# Designing a minibinder for a Photorhabdus luminescens protein

Target, a protein or domain encoded in Photorhabdus luminescens subsp. laumondii TTO1: MHISLPHWICEEDMQLFATRLKEAREARKMTQARLAELLNVDRRVYNRWERGASVPQLDAVVRIAQVLQSSLDSLVGLEPMTPPQIHNPRLQALVMQMDSLSDEDQQALIVLMDSLLKRSKMTQLLTS

Starting minibinder, 83 residues: NEKKKKRKERRERRFKKRRQIYRQFDEAGINSDGIEDDDDEDDDDYDINAEIRRIMRILYPKYPKRMRLLFRSHPYLRALFLQ

Modelled complex:
Amino acid sequence: MHISLPHWICEEDMQLFATRLKEAREARKMTQARLAELLNVDRRVYNRWERGASVPQLDAVVRIAQVLQSSLDSLVGLEPMTPPQIHNPRLQALVMQMDSLSDEDQQALIVLMDSLLKRSKMTQLLTS
Amino acid sequence: NEKKKKRKERRERRFKKRRQIYRQFDEAGINSDGIEDDDDEDDDDYDINAEIRRIMRILYPKYPKRMRLLFRSHPYLRALFLQ
């Protein structure tokens, strides 16, 4: 069964993704065949993405961004709704749900995230 | 179930063959970007060898020296091209 996109995804959005995908690939000087190989997808499938004939599933978009070292925003062409830009789509999905948490639970997450970021920054300073 | 298994095996075989051939094009410096493949792989009349031959016949005028070198390195591609 082909996955049907919602009616709010129009041909213009598919063509924008296709254009940005092509630009990102060409910036890396890769052929379609080479990128399809790195993504472990058929070149036929990849070619349809670049023509705007289909849109990859979210997990494939993440792999594309990783291989091309591009942000998700630069590839998808949709204006991100607030909240903040998070390139990991699994983390992005979780963040979208966090606003439904109690204020106490949200504060606990903020403290944890702040602590992890400070630890990461300190580790970088001490090992460089 | 047997029909689904045969279709999956056929798709996997064709996937691996296309990947190998496009890798060989890339190693030879032959750019196949923009060439559209046949859309209906599950059609009983689909012939992957005919599709690859069509692609090579589009590429040969663009890269005649590199195609000749490719054929020397990979005689099965030459045989397929000449069919």

The target site is rich in arginine, including Arg25, Arg43, Arg44, Arg48 and Arg51, and also holds the acidic Glu37 and Asp42. The binder meets it with its first helix and the acidic loop that follows.

All structures here, and all gains, losses and ties, are computed rather than measured. Each design is made from and compared with the incumbent, the best design so far.

## Design 1: Y22D

Tyr22, in the binder's first helix, rests against target Ala33 and Arg43 and hydrogen-bonds to the latter. What does aspartate do here?

Result: Predicted binding is much weaker, and no reliable pose emerges. A favorable charge apparently cannot replace tyrosine's reach and bulk.

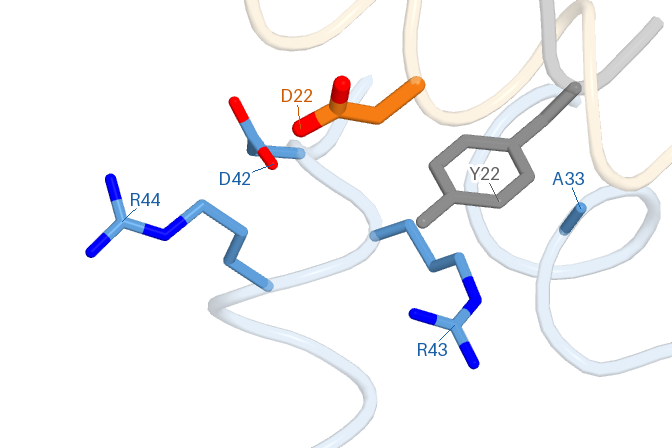
Y22D laid onto the earlier pose, with the old side chain gray, the new one orange, and target Ala33, Asp42, Arg43 and Arg44 blue. Dashes in these pictures mark polar contacts in a single prediction; the discussion ignores those that don't recur across predictions.

## Design 2: Y22F + I35K

Binder Tyr22 hydrogen-bonds to target Arg43, as does the backbone of loop residue Ile35. How do phenylalanine and lysine fare?

Result: The pair gives far weaker predicted binding and an uncertain placement. The missing hydroxyl, a positive charge near the arginine, or both could be responsible.

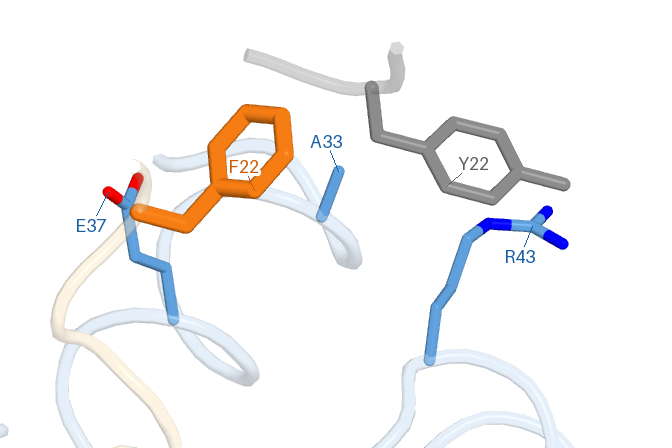
Y22F overlaid on the earlier pose, with target Ala33, Glu37 and Arg43.

## Design 3: I35D + E41S

In the binder loop, Ile35 bonds to target Arg43 through its backbone, while Glu41 forms a salt bridge with target Arg44 near target Asp42. What follows from changing both?

Result: Predicted binding is weaker, with the pose unresolved. Serine cannot keep the salt bridge, a possible cause, but neither change is isolated.

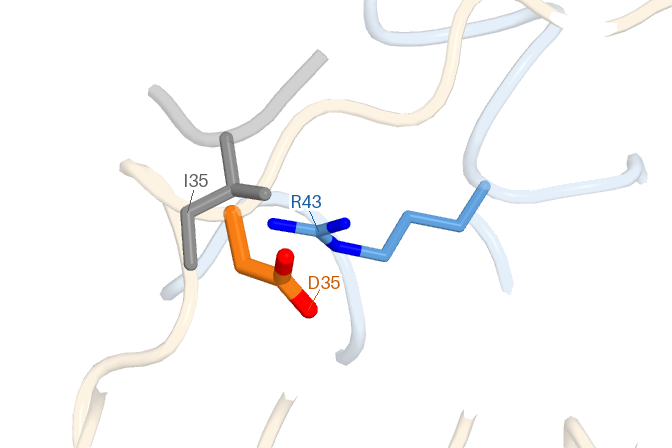
I35D with target Arg43.

## Design 4: D37E

Binder loop residue Asp37 pairs with target Arg43 and lies against target Arg44. Does a longer acid matter?

Result: Predicted binding is about the same, so the incumbent stays. Glutamate keeps both contacts but approaches the like-charged target Asp42. Binder Asp39 gains a salt bridge to target Arg48, while it and binder Arg18 lose contacts with target Arg44. These effects may cancel.

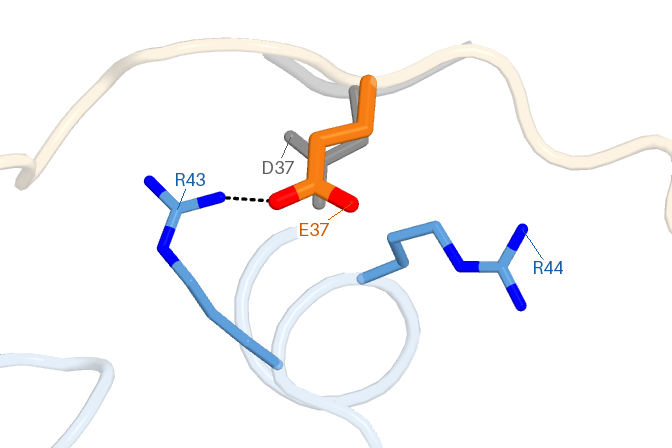
D37E with target Arg43 and Arg44.

## Design 5: D38S

Asp38, in the binder loop, has no steady target contact. What happens with serine?

Result: Predicted binding is essentially unchanged, and the change is not kept. Serine only grazes target Arg44, so little seems gained or lost in this arrangement of the loop.

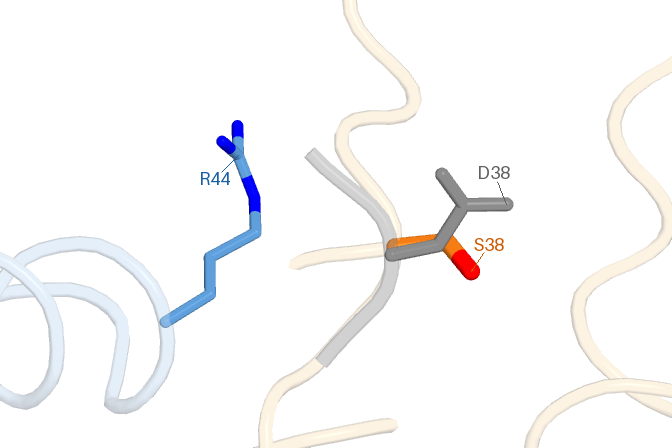
D38S with target Arg44.

## Design 6: D39E

Binder Asp39 hydrogen-bonds to target Arg44 through the loop backbone. What does lengthening its side chain do?

Result: Predicted binding is stronger, making this the new incumbent. The backbone bond remains, and neighboring Asp38 gains a salt bridge with target Arg48. The benefit is probably indirect, through an adjustment of the loop.

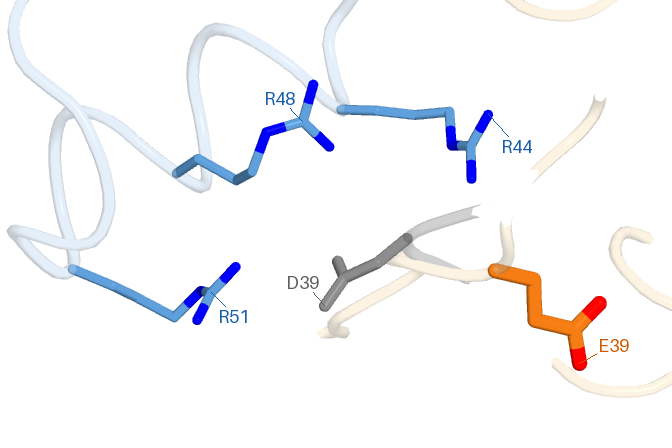
D39E with target Arg44, Arg48 and Arg51.

## Design 7: D26N + D33F

Binder Asp26, in the first helix, hydrogen-bonds to target Thr31. Loop residue Asp33 pairs with target Arg25 and fits against target Thr31 and Gln32, bonding to the latter's backbone. What if both acids go?

Result: Predicted binding becomes much weaker, with no dependable pose. Phenylalanine likely suits this polar spot poorly, though D26N may contribute.

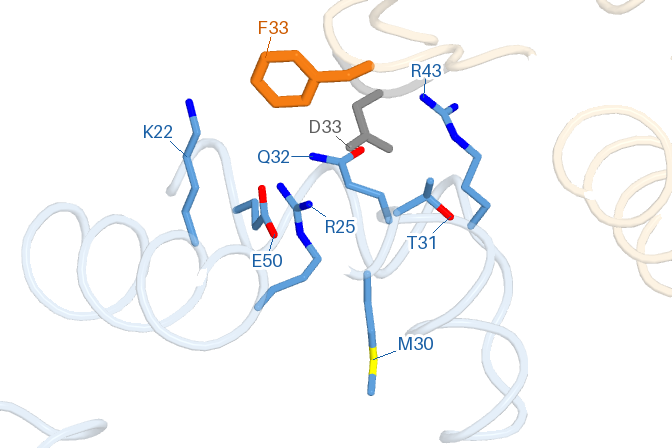
D33F overlaid on the earlier pose, with target Lys22, Arg25, Met30, Thr31, Gln32, Arg43 and Glu50.

## Design 8: D38Q + E41P

In the incumbent's loop, Asp38 now forms salt bridges with target Arg48 and Arg51, and Glu41 with target Arg44. How do glutamine and proline compare?

Result: Far weaker binding is predicted. Glutamine merely brushes target Arg44, and proline has no steady contact. Binder Asp40 picks up that arginine, but binder Asp37 and Glu39 lose their backbone bonds to it. Lost charge and proline's rigidity are both plausible causes.

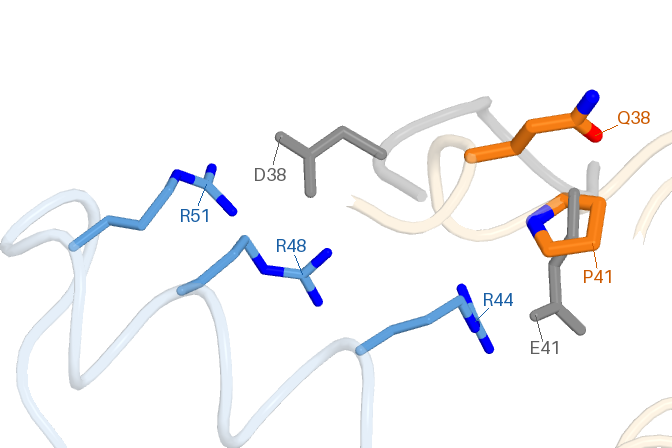
D38Q + E41P with target Arg44, Arg48 and Arg51.

## Design 9: F15L + E36R

Phe15, in the binder's first helix, lies across target Asn40, Val41 and Asp42. Loop residue Glu36 pairs with target Arg51. What do leucine and arginine bring?

Result: Predicted binding is much weaker, and the binder cannot be placed reliably. Setting arginine against arginine probably hurts, and losing the aromatic ring may too.

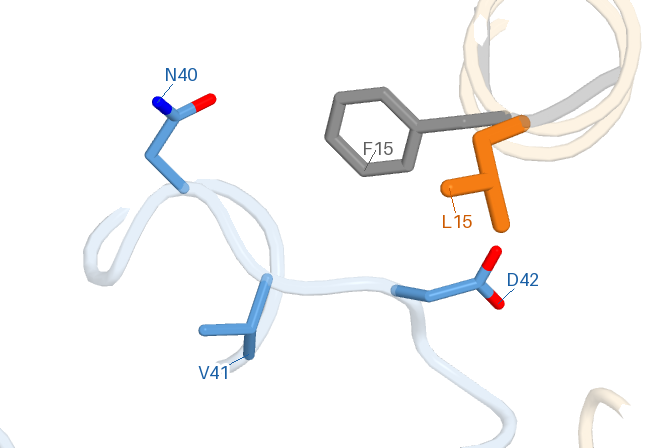
F15L overlaid on the earlier pose, with target Asn40, Val41 and Asp42.

## Design 10: D33T + D37G

Binder loop residues Asp33 and Asp37 form salt bridges with target Arg25 and Arg43, respectively. How does the design respond to threonine and glycine?

Result: Its predicted binding is far weaker and its pose unclear. Neither replacement can form a salt bridge, and glycine may loosen the loop, but their effects cannot be separated.

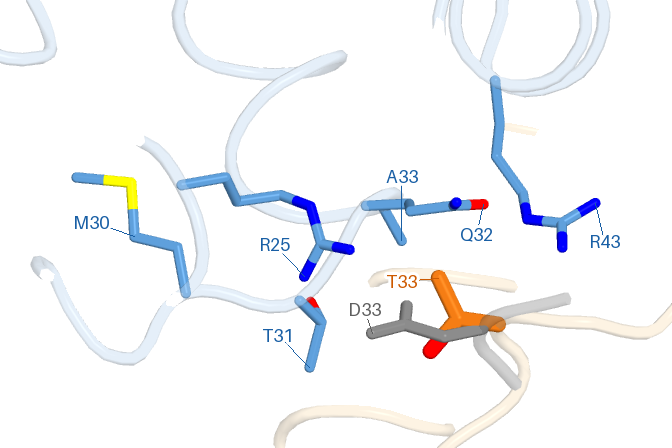
D33T overlaid on the earlier pose, with target Arg25, Met30, Thr31, Gln32, Ala33 and Arg43.

## Design 11: D37E

With D39E present, binder Asp37 pairs with target Arg43 and meets target Arg44 through packing and a backbone bond. What does glutamate do now?

Result: This time predicted binding is weaker. Glutamate keeps the salt bridge and packing, and binder Glu39 gains target Arg48. Binder Asp38, however, trades its bridges to target Arg48 and Arg51 for a backbone bond to target Arg44. The starting design lacks those bridges, which may explain why the same change is neutral there.

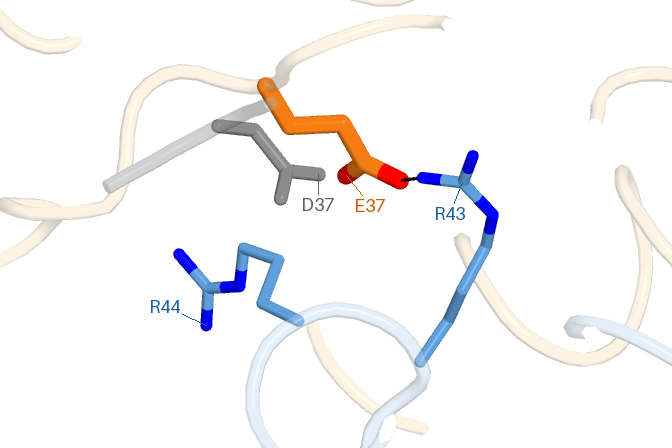
D37E with target Arg43 and Arg44.

## Design 12: E41D + M56Q

Binder loop residue Glu41 pairs with target Arg44, while Met56, in the second helix, has no steady target contact. What comes of a shorter acid and a polar amide?

Result: Stronger binding is predicted, and both changes enter the incumbent. Aspartate keeps the salt bridge, though it sits near target Asp42, and binder Asp37 loses its backbone bond to target Arg44. The contacts do not explain the gain.

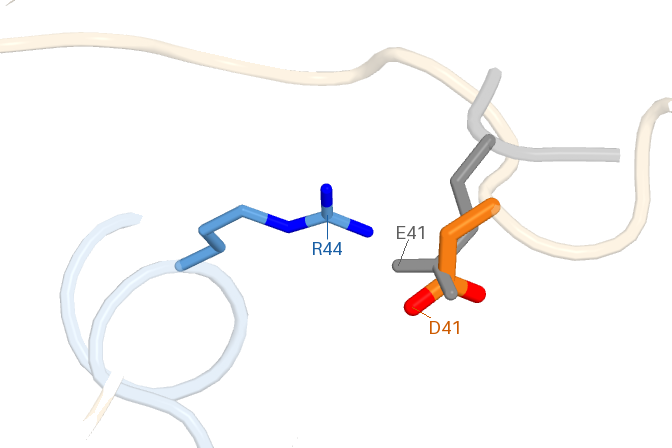
E41D with target Arg44.

## Design 13: R18S

Arg18, in the binder's first helix, forms a salt bridge with target Asp42 and leans on the like-charged target Arg44. What is the effect of serine?

Result: Predicted binding is much weaker. Serine scarcely reaches target Asp42, and binder Ser32 loses its backbone bond to target Arg43. These losses seem to outweigh a new bridge from binder Glu39 to target Arg51.

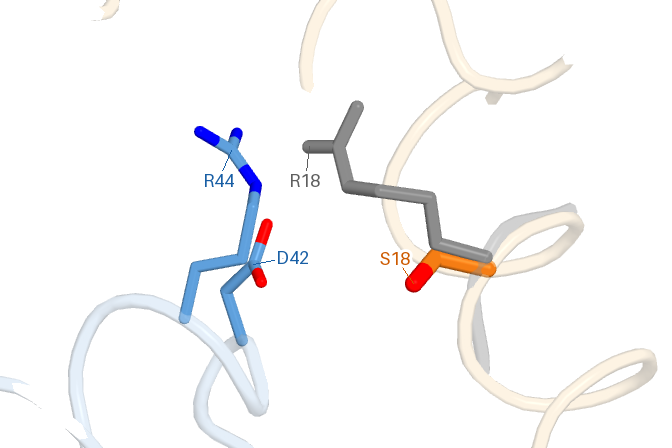
R18S with target Asp42 and Arg44.

## Design 14: R19M + I35W

Binder Arg19, in the first helix, touches target Glu37 and hydrogen-bonds to target Asn40. The loop backbone at Ile35 bonds to target Arg43. How do methionine and tryptophan perform?

Result: They leave predicted binding far weaker, without a trustworthy pose. Methionine lacks arginine's hydrogen-bond donors and tryptophan may crowd the loop, so either could be at fault.

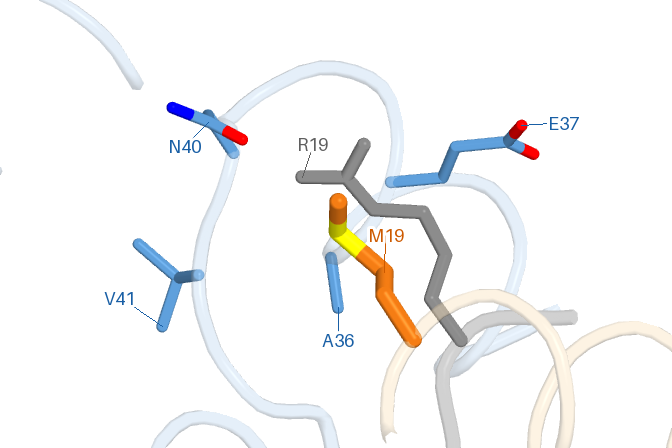
R19M with target Ala36, Glu37, Asn40 and Val41.

## Design 15: R18G

Binder Arg18 contacts target Asp42 and Arg44. What if its side chain is removed altogether?

Result: Predicted binding is much weaker, with no settled pose. As with serine, the lost salt bridge is a likely cause, and glycine may also destabilize the helix.

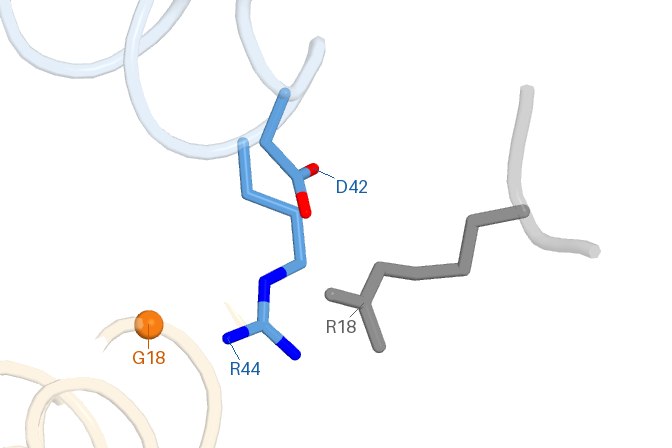
R18G overlaid on the earlier pose, with target Asp42 and Arg44.

## Design 16: G34D + E51S

Neither Gly34 in the binder loop nor Glu51 in its second helix contacts the target steadily. Does changing them matter?

Result: Predicted binding is stronger, and this design becomes the incumbent. The new aspartate lightly touches target Arg43, serine makes no steady contact, and binder Asp38 gains packing against target Arg48. Extra negative charge near the arginines or a less flexible loop might help, but neither change can be credited alone.

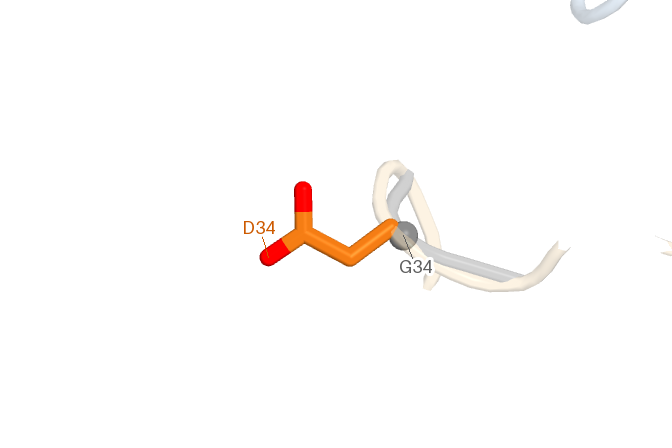
G34D, with no target residue close enough to draw.

## Design 17: R18K + D33V

Binder Arg18 pairs with target Asp42. Binder Asp33 engages target Arg25, Thr31 and Gln32, and makes backbone bonds to target Arg43 and Asn47. What happens with lysine in the helix and valine in the loop?

Result: Far weaker binding is predicted, and the placement is uncertain. Lysine keeps its position's charge, so valine is the likelier cause, though the shape of arginine may also matter.

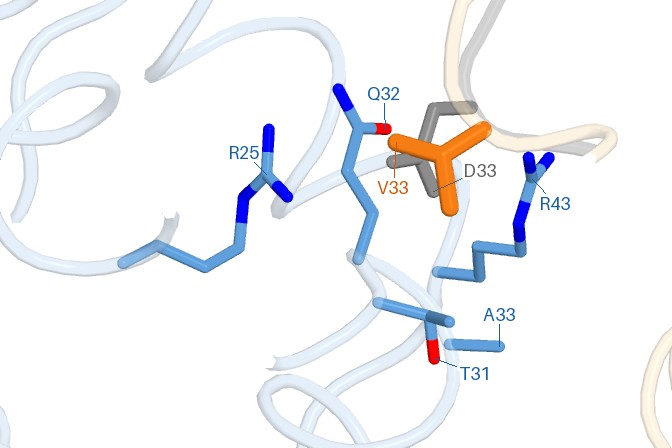
D33V with target Arg25, Thr31, Gln32, Ala33 and Arg43.

## The overall best design

Design 16 carries G34D + D39E + E41D + E51S + M56Q. Its modelled interface is confident, and its predicted binding is much stronger than that of the start.

Sequence: NEKKKKRKERRERRFKKRRQIYRQFDEAGINSDDIEDDEDDDDDDYDINASIRRIQRILYPKYPKRMRLLFRSHPYLRALFLQ

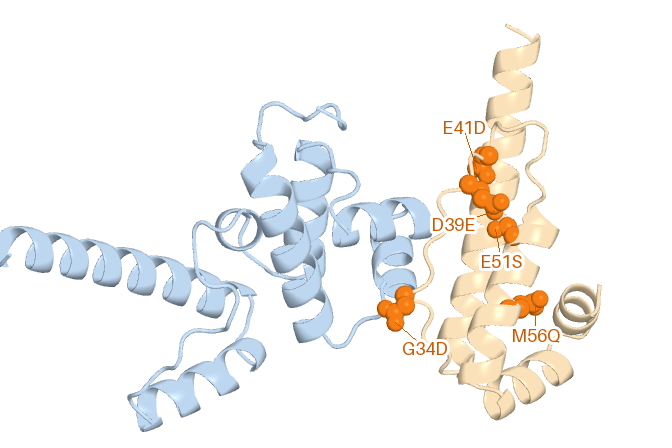
The whole final complex, with the target pale blue, the binder pale orange, and side chains that differ from the start as orange spheres.

## What this target wants

The predictions favor an acidic binder loop spread across the target's arginines: Asp33 for target Arg25, Glu36 for target Arg51, Asp38 for target Arg48 and Arg51, and Asp41 for target Arg44. Side-chain length matters and depends on the neighbors, with glutamate favored at binder position 39 and, alongside it, aspartate at 37.

On the binder helix, they favor Arg18 opposite target Asp42 and Tyr22 against target Arg43. Binder Phe15 supplies aromatic packing, and Arg19 and Asp26 supply hydrogen bonds, though these are tested only in paired changes, like much of the loop. Binder Arg23 pairs with target Glu37 but is never varied.

The predictions argue against small residues at binder positions 18 and 22, and against neutralizing or reversing acids that already pair with arginines. Replacing binder Ile35, or putting glycine or proline at contacting loop positions, also calls for caution, although that evidence comes only from combined changes.